# Shaping a minibinder for a Methylococcales histidine phosphatase

The surface in question belongs to a histidine phosphatase family protein from Methylococcales. It is built mostly of loops and helices, with a cluster of basic side chains beside a stretch of mixed polar and hydrophobic ones. An 81-residue minibinder lays two helices across it. All structures here are computed, and each verdict comes from a prediction rather than a binding experiment.

Target: MKQLLLLRHAKSDWSTQCSDINRPLNPRGDANARLLGKWLQKNPDSHPDYILCSPAKRALETVQIAMKSLSPSLPVYNHDRLYLASVTDILKILATVDNRYQRVLLVGHNPGFEQLLNWLTETYKYELNSGKIVTTCNLVKLILPVTGKPFQQGQSQLIFLKRPEDFKNDLGIN

Starting binder: SLEEKLEDLEEDLRGSKYHYGYTKRQIRRLERRRERSGGRDERVNEELREAREELREVKLKIRWVRRQIRETEREIRRERQ

Folding the sequences together gives this model.
């Protein structure tokens, strides 16, 4: 595994009564996931070869909408431990991914994703909310150390953190 | 826009409050398991320490998001004056 992509689910719908795990995207979340899909079509260097997703409906809808426009389509694997996962949960999951996969996409939630990003890229003890901020439908791309060793603090390089506004700007849709 | 930022922050607050409750429930389940094993199950002990650390981090996120909401609301009022 050479690269890690983190995708925080897009905006979700709080207007209806449903269990948290079944809460779907709202219309703006749907639109932002579609925008991400258009961006991915123009950015093949960011296409994953392995996708793990939280079982939350909002996460599944985000990745399904975003990946729909890519060819060939990839299976999206659910992993129960990605639902509201801690950094420790995420690191344990990544340790089980076969090293043959070069660009792994995780689709999930904060604060775990935000904490993981900052832990992987900072050489100091990360204080929560003093580093980079990951909002809904943000795509993070990281280069991982070449070694097959367990992930270590500060050993990864941030290539980008992109937000829906960045997708628009890159596509020239302003 | 500032209004969009405020909306994002309010969603973060709602999600983080749910996450806090979810993690508290996990901690209660782990505490019951630790009691049943008399504290001798090291895997349970480690899981409990990890869950308690996560609860602290979610609580800090909630506090930070509340501060950002207040700051953003003040900025909106300044622009409307």
């Amino acid at each position: 595994m050479k690269q890690l992509l983190l995708l925080r689910h897009a905006k979700s719908d709080w207007s209806t009564q449903c269990s948290d795990i079944n809460r779907p995207l709202n219309p703006r979340g749907d639109a932002n996931a579609r925008l991400l899909g258009k961006w991915l079509q123009k950015n093949p260097d960011s296409h994953p070869d392995y996708i793990l997703c939280s079982p939350a409906k909002r996460a599944l809808e985000t990745v399904q909408i975003a990946m729909k426009s890519l060819s060939p389509s990839l299976p999206v694997y659910n992993h129960d431990r990605l639902y509201l996962a801690s950094v420790t949960d995420i690191l344990k999951i990544l340790a089980t991914v076969d090293n043959r996969y070069q660009r792994v996409l995780l689709v999930g939630h904060n604060p775990g994703f935000e904490q993981l990003l900052n832990w992987l890229t900072e050489t100091y003890k990360y204080e929560l909310n003093s580093g980079k901020i990951v909002t809904t439908c943000n795509l993070v791309k990281l280069i991982l150390p070449v070694t097959g060793k367990p992930f270590q603090q500060g050993q990864s390089q941030l290539i980008f953190l992109k937000r829906p506004e960045d997708f628009k700007n890159d596509l020239g849709i302003n | 826009s500032l209004e969009e930022k405020l909306e994002d922050l309010e969603e973060d607050l709602r999600g983080s409050k749910y996450h806090y409750g979810y993690t508290k429930r996990q901690i209660r389940r782990l505490e019951r398991r630790r009691e049943r094993s008399g504290g001798r199950d090291e895997r349970v002990n480690e899981e409990l320490r990890e869950a308690r650390e996560e609860l602290r981090e979610v609580k800090l996120k909630i506090r930070w998001v509340r501060r950002q909401i207040r700051e953003t609301e003040r900025e909106i009022r300044r622009e409307r004056q």

Each mutant is made from, and compared with, the best design so far, initially this starting binder. Substitutions always refer to the binder.

## Y18A, H19Y, K61L

What happens when Y18 and H19 in helix 1 change along with K61 in helix 2? The mutant is a far poorer predicted binder, with no reliable pose. Y18 had rested on target D20 and L84, H19 had hydrogen-bonded to target L84's backbone, and K61 had paired with target E114. Any of these could matter.

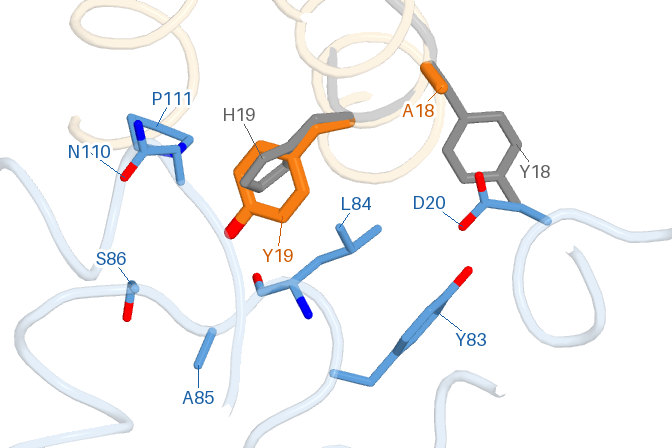
H19Y and Y18A overlaid on the earlier pose near target D20, L84 and P111, with old side chains gray, new ones orange and target residues blue. Dashes in these pictures mark polar contacts in a single prediction; the text goes by what most predictions agree on, which may be fewer bonds.

## E50L, E57T, W64N

How does helix 2 take these substitutions? Predicted binding is much poorer. L50 cannot keep the glutamate's salt bridge to target K92, T57 only grazes target Q115, and N64 gives up tryptophan's packing on target N129 and I133. The losses probably add up.

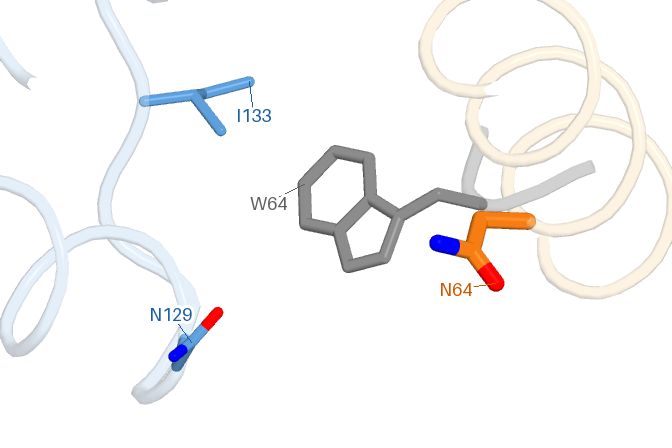
W64N beside target N129 and I133.

## E4D, H19F, K61W

What about a shorter acid and two aromatics? This is a far poorer predicted binder that cannot be placed with confidence. E4 had paired with target R28, and the new rings cannot reproduce H19's hydrogen bond or K61's charge, but the cause is unresolved.

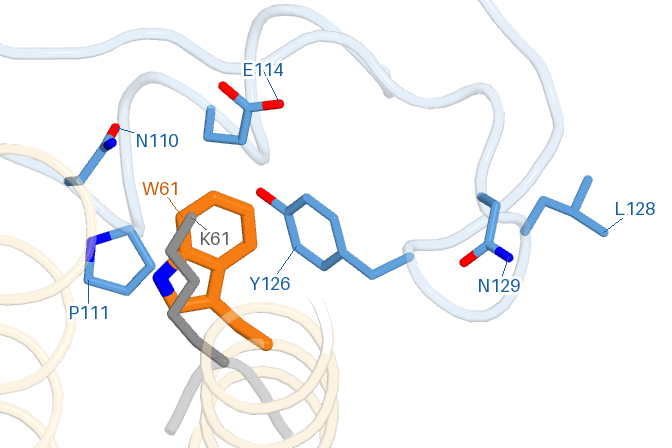
K61W near target P111, E114 and L128.

## H19V

What does valine at 19 do alone? It makes a much poorer predicted binder. Valine still touches target L84 and P111 but cannot hydrogen-bond to L84's backbone, suggesting that this bond matters in the starting interface.

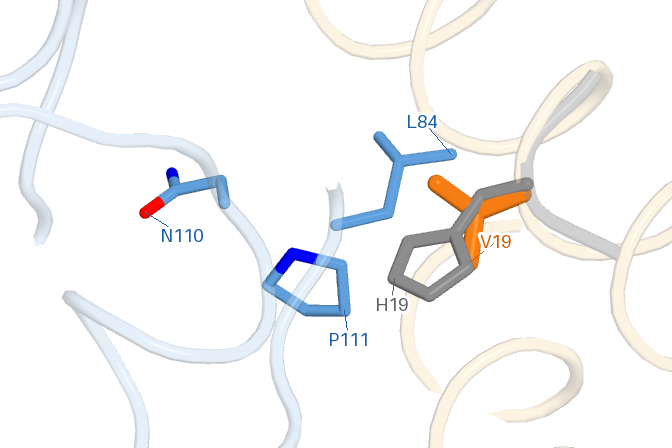
H19V with target L84, N110 and P111.

## E11N, E57A, K61Q

And if three charges become neutral? The mutant is a far poorer predicted binder and sits differently. N11 loses the glutamate's contacts with target K11 and W14. A57 and Q61, whose predecessors faced target Q115 and E114, now lie against target W14.

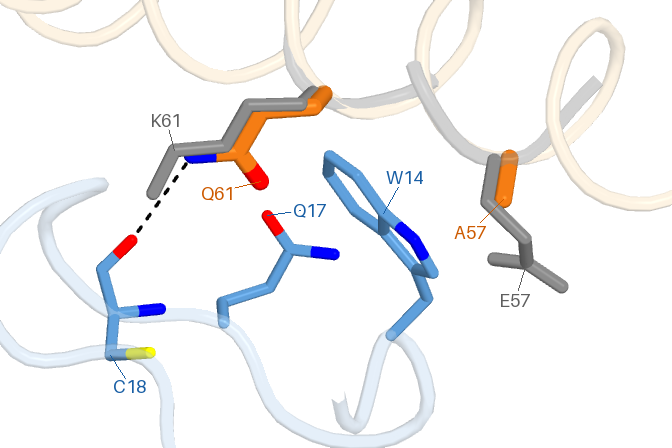
K61Q and E57A near target W14, Q17 and C18, with the old binder overlaid on the new pose.

## E54F

How does a ring compare with an acid at 54, in helix 2? The mutant is a better predicted binder and becomes the best design so far. E54 touched target S86 but sat near the like-charged target D89. Phenylalanine spreads over target A85, S86 and P111, so relieved repulsion and added packing probably both help. Binder H19 also gains a hydrogen bond to target N110's backbone.

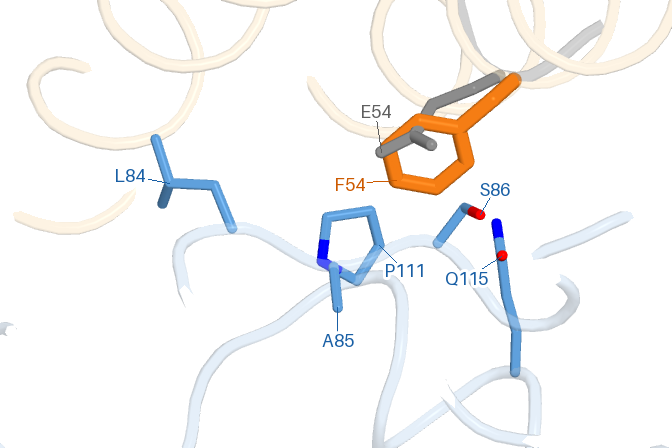
E54F among target A85, S86 and P111.

## E7N, R14Q, E57H

Do these polar replacements matter? The result is a comparable predicted binder, and is not kept. Position 7 makes no lasting contact either way, Q14 lies on target W14 as arginine did, and H57 preserves a hydrogen bond to target Q115.

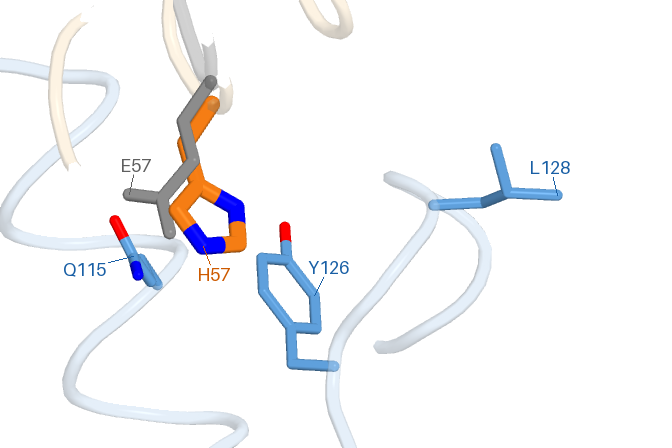
E57H near target Q115, Y126 and L128.

## K5E, D12Q, G15E

What comes of rearranging helix 1's charges? A far poorer predicted binder results. E5 merely brushes target K132. E15 gains salt bridges to target R8 and R58, while Q12 loses the aspartate's bridge to R8. New ion pairs evidently do not guarantee a gain.

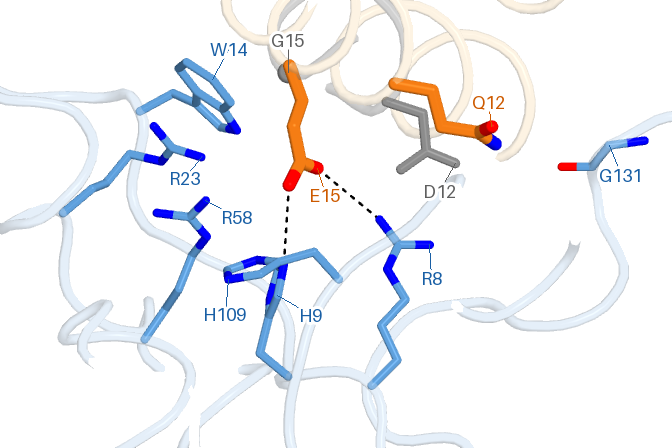
G15E and D12Q near target R8, H9, W14 and R58.

## E50Y, V58W, L60Y

How do three large rings fare on helix 2? The mutant is a much poorer predicted binder, lacking a dependable pose. E50 had paired with target K92, V58 had touched target P111, and L60 had skimmed target L128. Lost charge and crowding are both plausible causes.

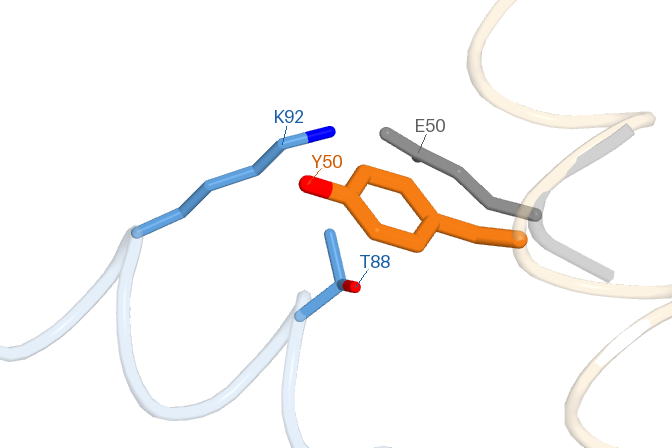
E50Y overlaid on the earlier pose beside target T88 and K92.

## G15E

What does this glutamate do by itself? The mutant is neither a better nor a poorer predicted binder, and is set aside. Glycine hardly reached target W14, whereas E15 lies against it and bonds to target R8 and H9. The contacts do not explain why nothing is gained, but the earlier drop probably involved K5E or D12Q.

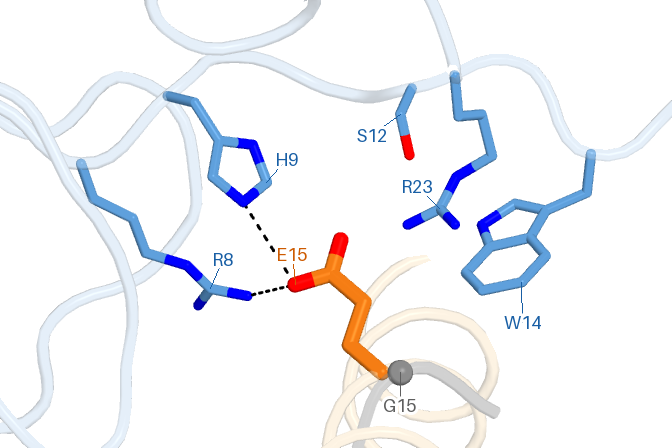
G15E with target R8, H9 and W14.

## E7K

Does charge matter at a position without steady contacts? Reversing it gives a far poorer predicted binder, with an uncertain pose. Target K11 and R28 are nearby, so repulsion is the likely reason, especially as neutral asparagine was tolerated.

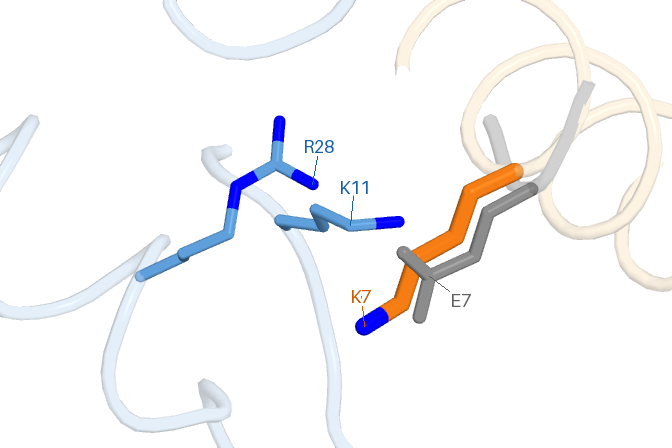
E7K overlaid on the earlier pose near target K11 and R28.

## E7D, E11D, E57F

What about two shorter acids and a ring? Together they make a better predicted binder, which is now the best design so far. D7 forms a new salt bridge to target K11, and D11 keeps its contacts with target K11 and W14. F57 trades a hydrogen bond to target Q115 for packing against target P111, Q115, Y126 and L128. The chemistry suits both regions, though no single substitution can be credited.

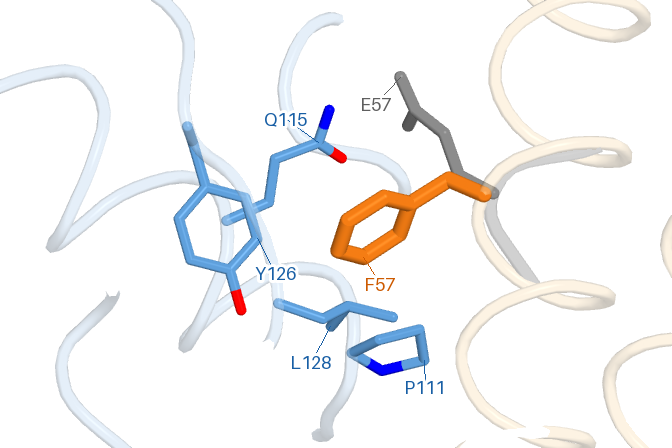
E57F among target P111, Q115, Y126 and L128.

## H19V, K61F, W64F

How does valine at 19 fare alongside two phenylalanines? This mutant is a similar predicted binder and is not adopted. V19 loses both backbone hydrogen bonds, and F61 exchanges the salt bridge to target E114 for packing on it and target I133. F64 still covers target L128 and I133. Since H19V alone was costly earlier, helix 2's added packing may be compensating.

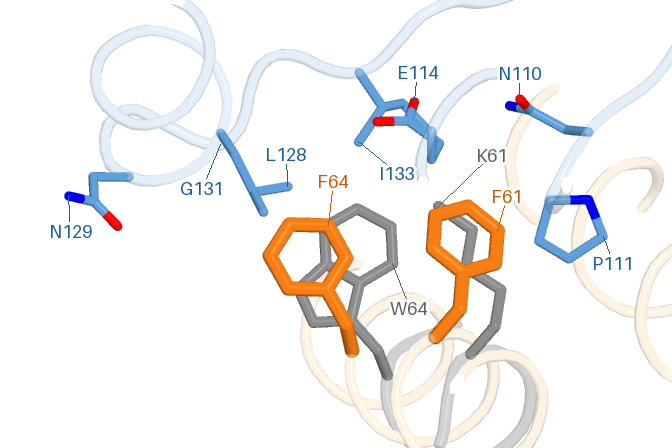
K61F and W64F near target P111, E114, L128 and I133.

## Y22F, L60M, K61R

Do conservative substitutions shift anything? Predicted binding is about level, so they are dropped. F22 rests on target Y83 and L84 without needing a hydroxyl, and M60, like leucine, only grazes target L128. R61 keeps the bridge to target E114, although it approaches the positive target R8.

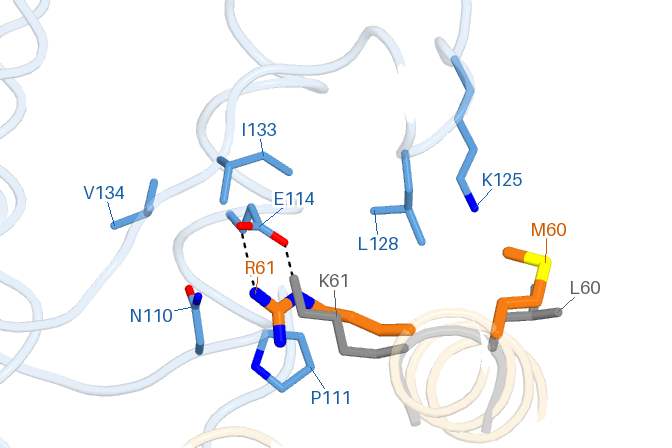
K61R and L60M near target P111, E114 and L128.

## R36A

What does trimming this helix 1 arginine do? It yields an equivalent predicted binder, also not retained. Neither side chain holds a contact with the target.

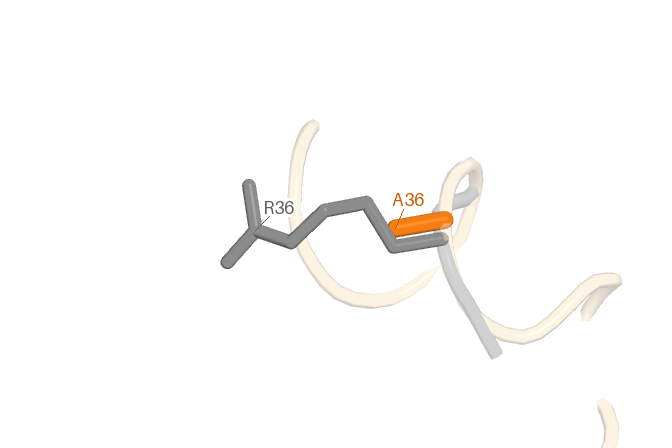
R36A, with no target residue close enough to draw.

## D8E, Y18F, H19N

How does helix 1 respond to these replacements? The mutant is much the same as a predicted binder, and goes no further. E8 leaves target K11 and R28 for target T135 and T136, while F18 stays on target D20 and L84. N19 keeps histidine's packing without its hydrogen bonds, again suggesting that they are dispensable in this background.

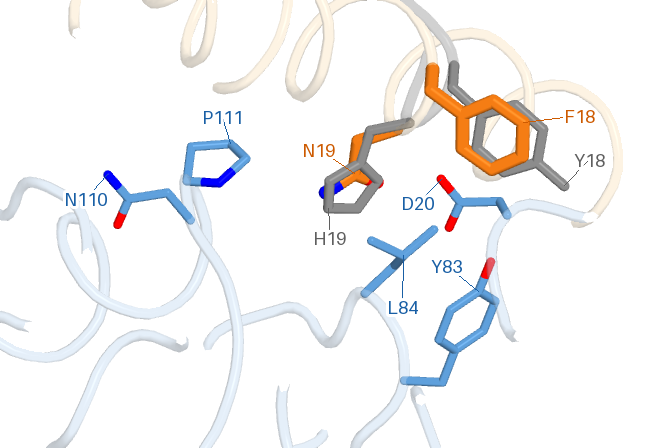
H19N and Y18F near target D20, L84 and P111.

## D12Q, F54L, R67E

What follows from changing an acid, a ring and a base? The mutant is a far poorer predicted binder. Q12 loses the bridge to target R8, and L54 retains target S86 but loses target P111 and G112. Position 67 has no steady contact either way. The binder's D11 and E50 also lose their salt bridges, so the damage may have several sources.

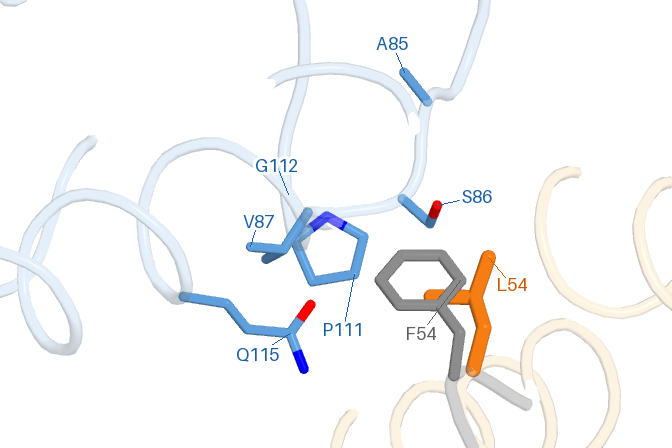
F54L near target S86, P111 and G112.

## What the target wants

The best design overall carries E7D, E11D, E54F and E57F. It is a far better predicted binder than the start, with a confidently modelled interface.

Final binder: SLEEKLDDLEDDLRGSKYHYGYTKRQIRRLERRRERSGGRDERVNEELREAREFLRFVKLKIRWVRRQIRETEREIRRERQ

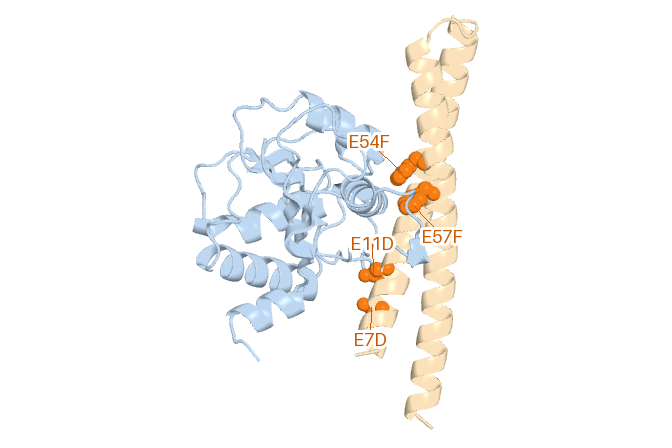
The final complex, with the target pale blue, the binder pale orange and side chains that differ from the start as orange spheres.

On helix 1, the predictions favor acids at 7, 8, 11 and 12, facing target R8, K11 and R28. They favor keeping aromatics at 18 and 22 around target L84, where phenylalanine also serves. Histidine at 19 bonds to the target backbone, though valine and asparagine are tolerated in some combinations once F54 and F57 are present.

On helix 2, they favor phenylalanines at 54 and 57 around target P111, an aromatic at 64 on target L128 and I133, and glutamate at 50 opposite target K92. Position 61 accepts lysine or arginine against target E114, or phenylalanine in the one combination tried.

The predictions argue against a positive charge at 7 and an acid at 54. Replacing D12 or E50 also looks risky, though both were changed only alongside other substitutions.